Interviewer: The target is a cytoplasmic protein from Candidatus Melainabacteria bacterium, possibly just one domain of it.

Target sequence: MFFLRMMDGDIKTDTAMDHLPAECSKCKRPLCLRQKVMNLTVGNVDELFCLECLGQESDRKAVEVLLTLKGYALSRECFSKEWRRYTTVDDCPDRLGCCPEQCFSQP

Starting minibinder sequence: PLSRVERVRRTFRRLRASMPGLSYEQRIAAVDEMFARLVRELRAEGPSPEEERAFATIYQRHRAALEFYRDHPQ

Predicted structure:
């Protein structure tokens, strides 16, 4: 059994991102990779929230949360590597319902 | 009153907050030990299979996050 798993040769990346919830715990909106990263920067692991719900908790607009947490994410290698997996706005699954200009802007 | 699942969530959040100064390996070991303890204590309460799966999921998320931080130092 273990031998067959090793012989399969198709090893998928098993990262912390794979174990994170796929949806906002409050509003059930699907979470993109960058939203998951931003949640990790603030210590959210077992319940994650979209930018709008994070903003509601701190009385801030989604774009304000994004700009703050993007800064934290880009300052640390572990987060910035995941952040940069999206290279263009086409990688964003929710371009119309989020902040694509700010999310994909240069620092 | 908190559900059993919410009590488990709070337990792991408090544990994580109580470990400044420990290595990530020590923090992972503490998370593993806490889960083993919770399984023993909660077994007597008779949790449903759905609750048991939720407990394991919460544990795995906290453990995987620590592994991620350990494997990607600043």

Designer: All the structures and binding effects we discuss are computational predictions, not measurements.

Interviewer: What do Arg16Met in the binder's first helix and Ala65Leu in its third do?

Designer: They are predicted to destabilize the complex, so the starting design stays. Neither version has a reliable placement on the target, leaving no contacts to explain the difference.

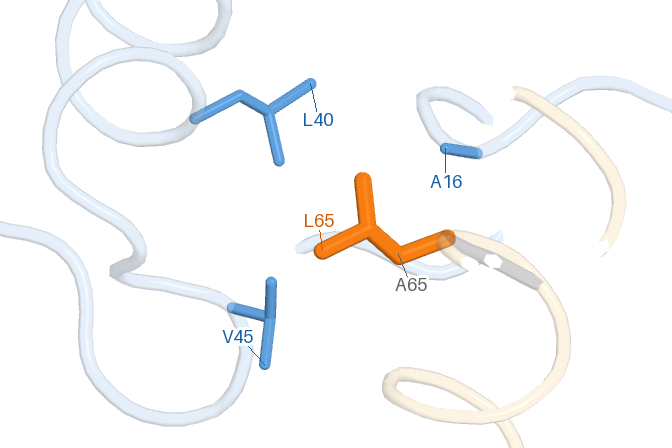
Ala65Leu near target Ala16, Leu40 and Val45, with the old binder overlaid on the new pose, the old side chain gray, the new one orange and target residues blue. These views use one predicted model apiece and draw its polar contacts as dashes; only those that persist from model to model count as bonds in the text.

Interviewer: What about Arg16Tyr with His72Asn, in the binder's terminal loop?

Designer: This pair is predicted to stabilize the complex greatly, and becomes the best design so far. A defined pose emerges, with binder Tyr16 against target Gly43 and Val45, and binder Asn72 against target Cys78. A flat ring plausibly suits that small, uncharged patch, though the two mutations share the credit.

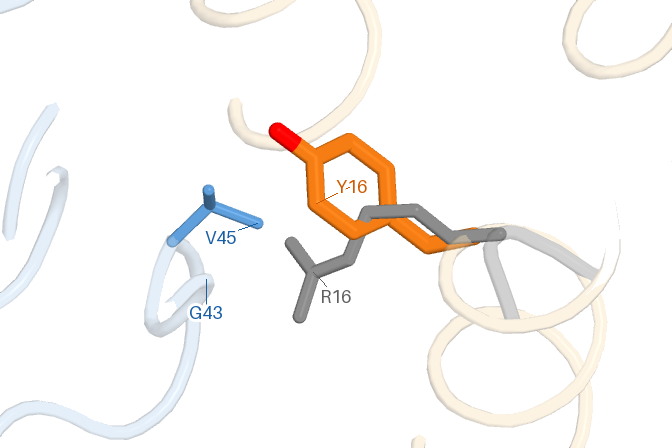
Arg16Tyr beside target Gly43 and Val45, with the old binder overlaid on the new pose.

Interviewer: And Tyr16Lys with Ile58Lys?

Designer: The prediction is a strongly destabilized complex, so both are dropped. Binder Tyr16 had covered target Gly43 and Val45, while third-helix Ile58 lay against target Asp46. With flexible, charged lysines replacing those packing surfaces, the pose becomes uncertain.

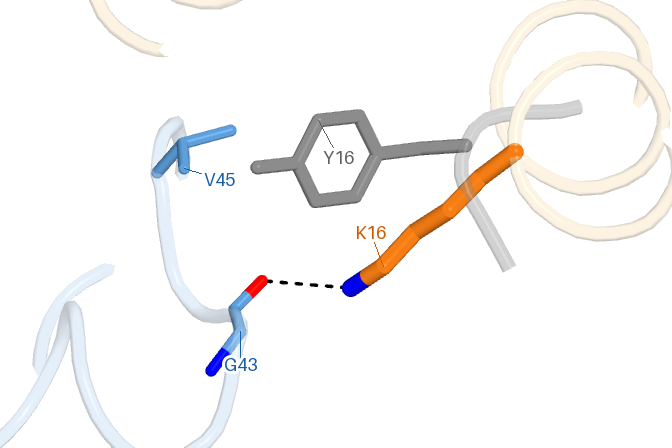
Tyr16Lys with target Gly43 and Val45.

Interviewer: How do Tyr59Trp and Phe68Ile, both in the third helix, fare?

Designer: They are predicted to destabilize the complex severely, and neither stays. Binder position 59 makes no lasting target contact either way. Binder Phe68 touched target Ala16, Cys78 and Phe79, whereas isoleucine meets Leu40 and Phe79 in a shifted pose. A short, branched side chain may fill this hydrophobic patch poorly.

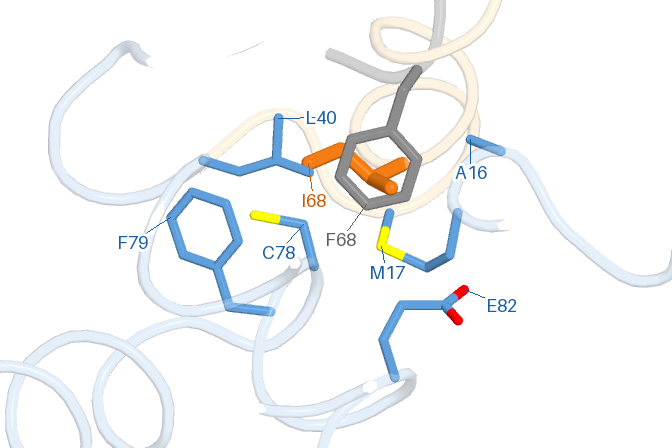
Phe68Ile among target Ala16, Met17, Leu40, Cys78, Phe79 and Glu82.

Interviewer: Suppose Phe68Leu comes with Gln74Trp, at the binder's tip?

Designer: That variant is predicted to destabilize the complex sharply and is set aside. Leucine keeps target Ala16 and Cys78 but loses Phe79. Binder Gln74 grazed target Arg76 and Glu77, while tryptophan finds no stable partner. The pose also moves, separating binder Tyr16 from its patch and breaking binder Arg61's salt bridge to target Asp46.

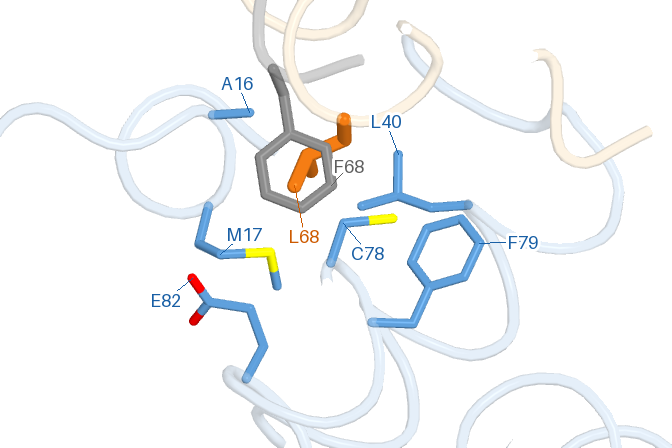
Phe68Leu among target Ala16, Met17, Leu40, Cys78, Phe79 and Glu82.

Interviewer: What happens with Ala56Leu and Tyr69Phe in the third helix?

Designer: Predicted stability is essentially unchanged, and the best design so far stays. Binder position 56 remains outside the interface. Removing binder Tyr69's hydroxyl costs a hydrogen bond to the target's Leu40 backbone, but the ring still meets target Phe79. That suggests the bond is dispensable, unless something else compensates.

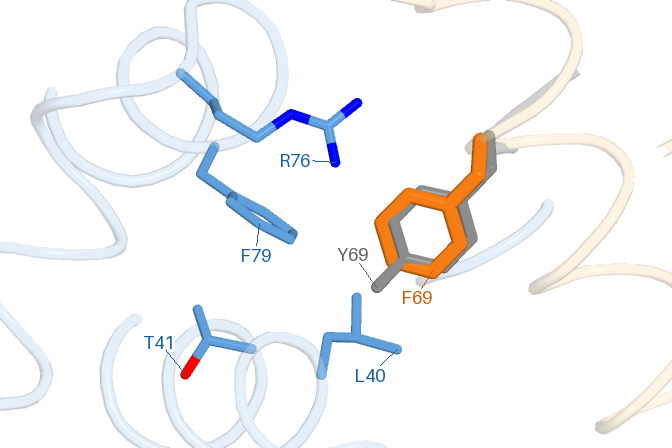
Tyr69Phe with target Leu40, Thr41, Arg76 and Phe79.

Interviewer: And Asp32Tyr, in the second helix, with Phe68Asp?

Designer: A large destabilization is predicted, so both are discarded. Binder Asp32 had no regular target partner, but Phe68 rested on target Ala16, Cys78 and Phe79. Burying a carboxylate there would probably be costly, and the variant has no dependable pose.

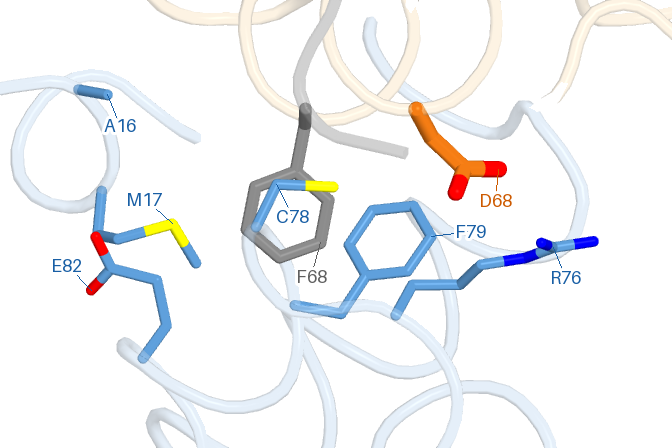
Phe68Asp with target Ala16, Met17, Arg76, Cys78, Phe79 and Glu82.

Interviewer: What does Arg61Asn do alone?

Designer: It is predicted to destabilize the complex, so arginine stays. From the third helix, binder Arg61 lay along target His19, Pro21 and Asp46, hydrogen-bonding to the His19 backbone and forming a salt bridge with Asp46. Asparagine retains only the packing against Pro21 and Asp46, and the pose shifts. It seems too short to span the site.

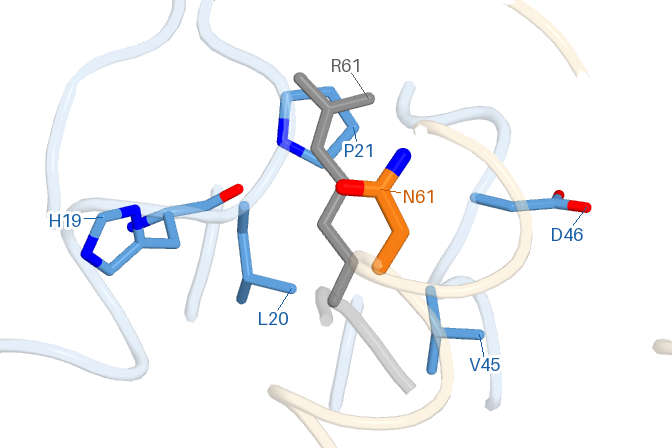
Arg61Asn with target His19, Leu20, Pro21, Val45 and Asp46.

Interviewer: How about Phe35Ser in the second helix and Ala64Leu in the third?

Designer: Together they are predicted to destabilize the complex greatly, and are left behind. Binder Leu64 adds target Ile11 and Ala16 to alanine's His19 contact, while Ser35 brushes target Phe2, but the pose shifts. The added contacts don't explain the loss. Binder Phe35 had no consistent target contact, so it may support the binder's own fold.

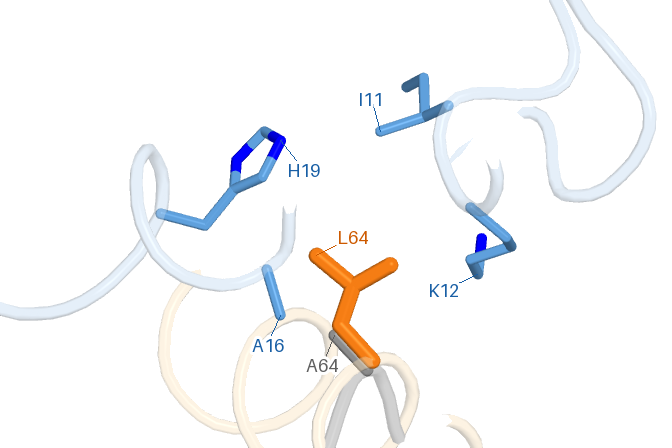
Ala64Leu with target Ile11, Lys12, Ala16 and His19.

Interviewer: What comes of Arg13His in the first helix and Gln60Phe in the third?

Designer: The complex is predicted to be destabilized, so neither is kept. Binder Arg13 formed a salt bridge with target Glu47, whereas the shorter, mostly neutral histidine just skims Gly43. Binder position 60 trades a light touch on target His19 for packing against Ile11, which apparently cannot make up for the contacts lost.

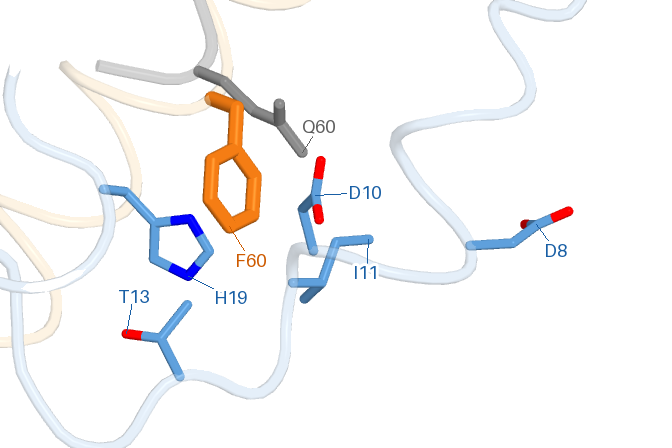
Gln60Phe with target Asp8, Asp10, Ile11, Thr13 and His19.

Interviewer: And Arg9Glu, in the first helix?

Designer: This mutation is predicted to destabilize the complex severely and is rejected. Binder Arg9 lay against target Asp46 and Glu47, forming a salt bridge with Asp46. Glutamate likely repels both acids, and no clear pose remains.

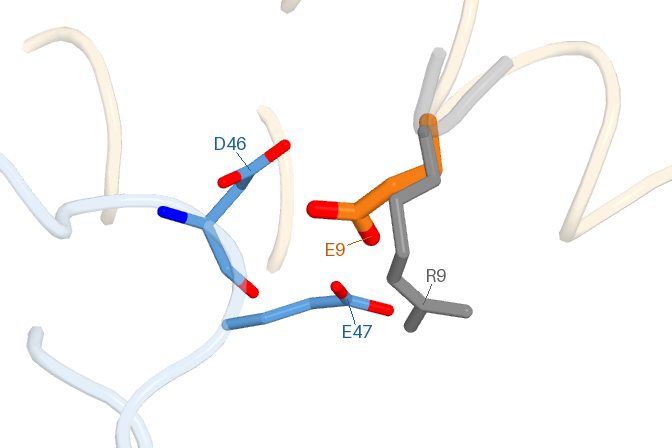
Arg9Glu with target Asp46 and Glu47.

Interviewer: What about Ala56Pro with Ala65His?

Designer: They are predicted to destabilize the complex heavily, so both alanines stay. The binder's placement becomes unreliable. Proline could disrupt the third helix even outside the interface, and histidine could crowd the spot where binder Ala65 meets target Val45. Either might be responsible.

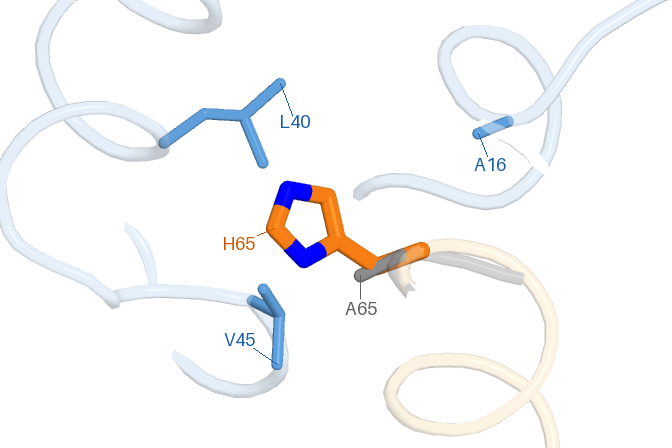
Ala65His with target Ala16, Leu40 and Val45.

Interviewer: How does His62Tyr, in the third helix, fare alongside Tyr69Phe?

Designer: The pair is predicted to stabilize the complex, giving a new best design so far. Binder Tyr62 keeps histidine's contacts with target Val45 and Asp46, perhaps covering them better. Binder Phe69 gives up the hydrogen bond to target Leu40 but touches Cys78 as well as Phe79, and binder Phe68 gains target Met17 and Glu82. The earlier neutral variant containing Tyr69Phe hints that Tyr62 matters, without isolating it.

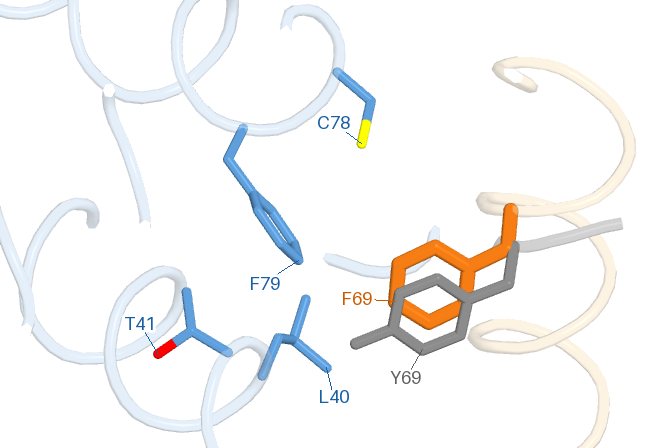
Tyr69Phe with target Leu40, Thr41, Cys78 and Phe79.

Interviewer: And Arg61Val with its helix neighbour Arg63Asp?

Designer: Strong destabilization is predicted, and both are dropped. Binder Arg63 had no persistent target contact, but Arg61 bonded to target His19 and Asp46 and lay against Pro21. Valine probably lacks that reach, and losing positive charge may also hurt near an acidic surface. The resulting pose is uncertain.

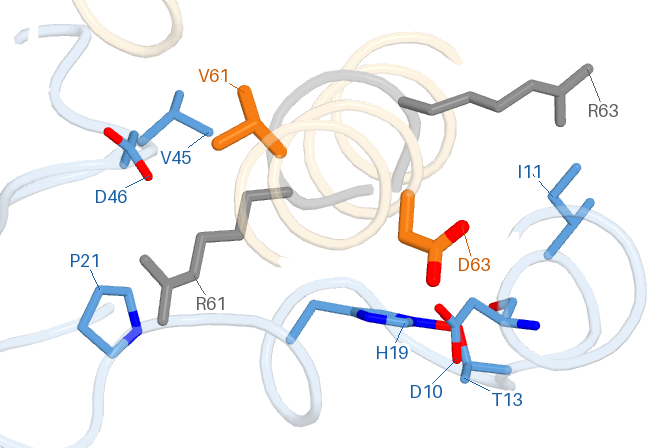
Arg61Val and Arg63Asp overlaid on the earlier pose, with target Asp10, Ile11, Thr13, His19, Pro21, Val45 and Asp46.

Interviewer: What does Tyr62Phe do?

Designer: It is predicted to destabilize the complex greatly, so tyrosine stays. The ring still meets target Val45 and Asp46, but the pose shifts and binder Arg61 loses its hydrogen bond to the target's His19 backbone. Only a hydroxyl is removed, suggesting that a polar group suits the spot beside Asp46, although Tyr62 shows no hydrogen bond there in the best design so far.

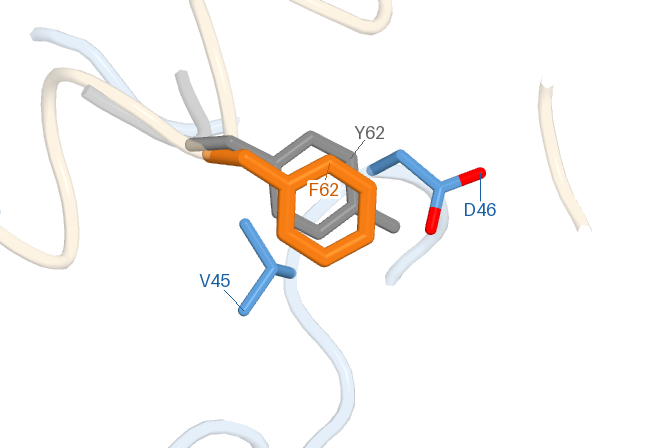
Tyr62Phe with target Val45 and Asp46.

Interviewer: And Arg61Tyr?

Designer: This one is predicted to stabilize the complex and becomes the best design so far. Binder position 61 loses its salt bridge and hydrogen bonds, but the ring lies across target His19, Pro21, Asp46 and now Leu20. Target Asp46 gains other bonds from the binder: a salt bridge from Arg13, a hydrogen bond from Tyr62 and one to its backbone from Arg9. Binder Tyr16 and Ile58 each lose a contact. Given the asparagine result, broad coverage seems more important than charge at 61.

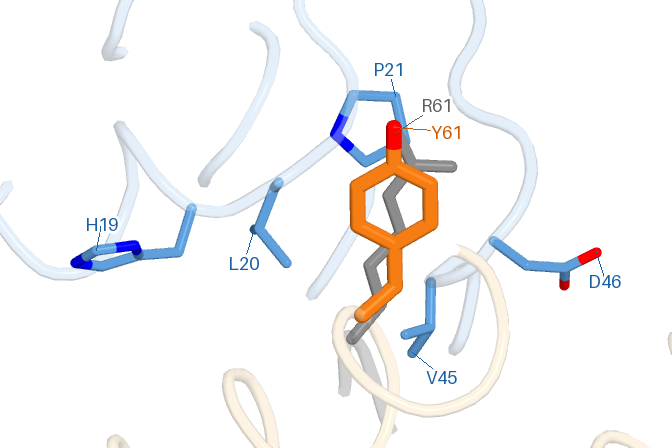
Arg61Tyr with target His19, Leu20, Pro21, Val45 and Asp46.

Interviewer: What about Phe68Leu by itself?

Designer: The predicted effect is destabilizing, so phenylalanine stays. Binder Phe68 spans target Ala16, Met17, Leu40, Cys78, Phe79 and Glu82, while leucine loses Leu40, Cys78 and Phe79. With the mutation isolated, the ring's size and shape appear to matter beyond hydrophobicity alone.

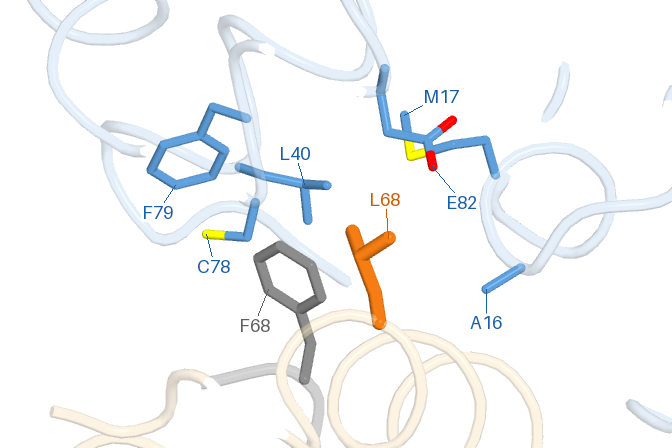
Phe68Leu among target Ala16, Met17, Leu40, Cys78, Phe79 and Glu82.

Interviewer: How does Arg9Leu fare?

Designer: It is predicted to destabilize the complex sharply and is not kept. Leucine touches target Asp46, but loses arginine's salt bridge and backbone hydrogen bond to it, along with the Glu47 contact. Even without glutamate's repulsion, removing the positive, hydrogen-bonding group appears costly.

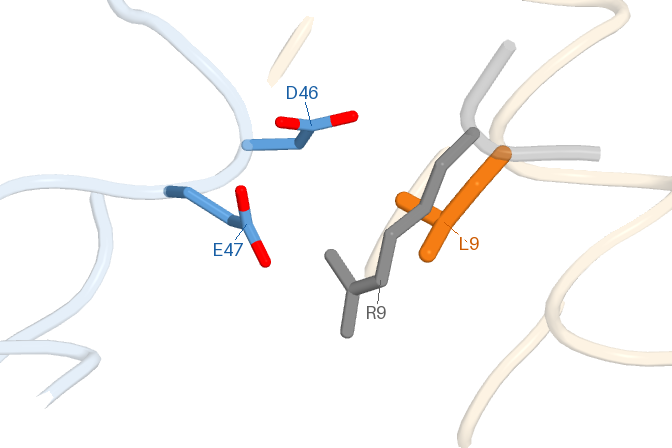
Arg9Leu with target Asp46 and Glu47.

Interviewer: And Arg9Ile with Phe69Leu?

Designer: The complex is predicted to be greatly destabilized, so neither carries forward. Isoleucine cannot supply binder Arg9's bonds to target Asp46, and leucine removes the ring that met target Cys78 and Phe79. No trustworthy pose survives. Losing arginine might be enough, so Phe69Leu's share is unclear.

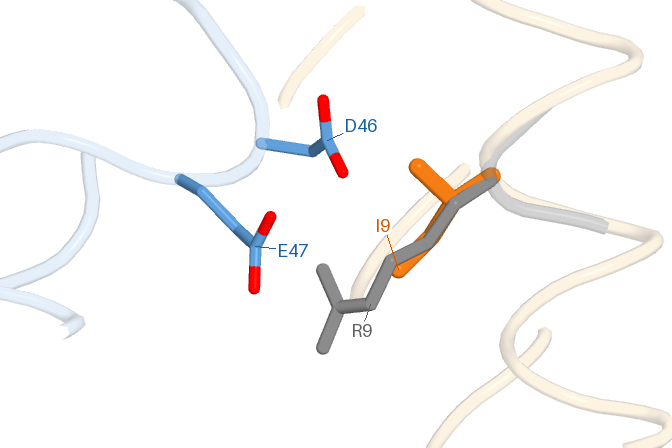
Arg9Ile overlaid on the earlier pose, with target Asp46 and Glu47.

Interviewer: Which design is best overall?

Designer: The one carrying Arg16Tyr, Arg61Tyr, His62Tyr, Tyr69Phe and His72Asn. It has a confidently modelled interface and is predicted to form a far more stable complex than the starting design.

Final sequence: PLSRVERVRRTFRRLYASMPGLSYEQRIAAVDEMFARLVRELRAEGPSPEEERAFATIYQYYRAALEFFRDNPQ

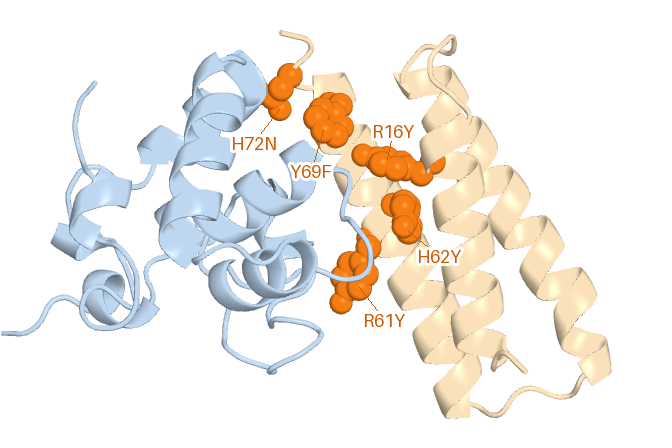
The whole final complex, with the target pale blue, the binder pale orange and side chains that differ from the start as orange spheres.

Interviewer: What does this target want from a binder?

Designer: The predictions favor positive charge facing target Asp46 and Glu47, supplied by binder Arg9 and, on less direct evidence, Arg13. Nearby they favor tyrosines: binder Tyr61 across target His19, Leu20 and Pro21, Tyr62 offering its hydroxyl to Asp46, and Tyr16 against Val45, which small Ala65 also meets.

At the hydrophobic patch around target Cys78 and Phe79, they favor phenylalanine at binder position 68 with another ring at 69, while loop residues Asn72 and Gln74 line the edge by target Glu77 and Cys78.

They disfavor acidic or aliphatic side chains at binder position 9, short ones at 61, removing the hydroxyl at 62, and smaller or charged ones at 68. Bulk at 65, proline in the third helix and shrinking Phe35 also look risky, though each appears only alongside another mutation.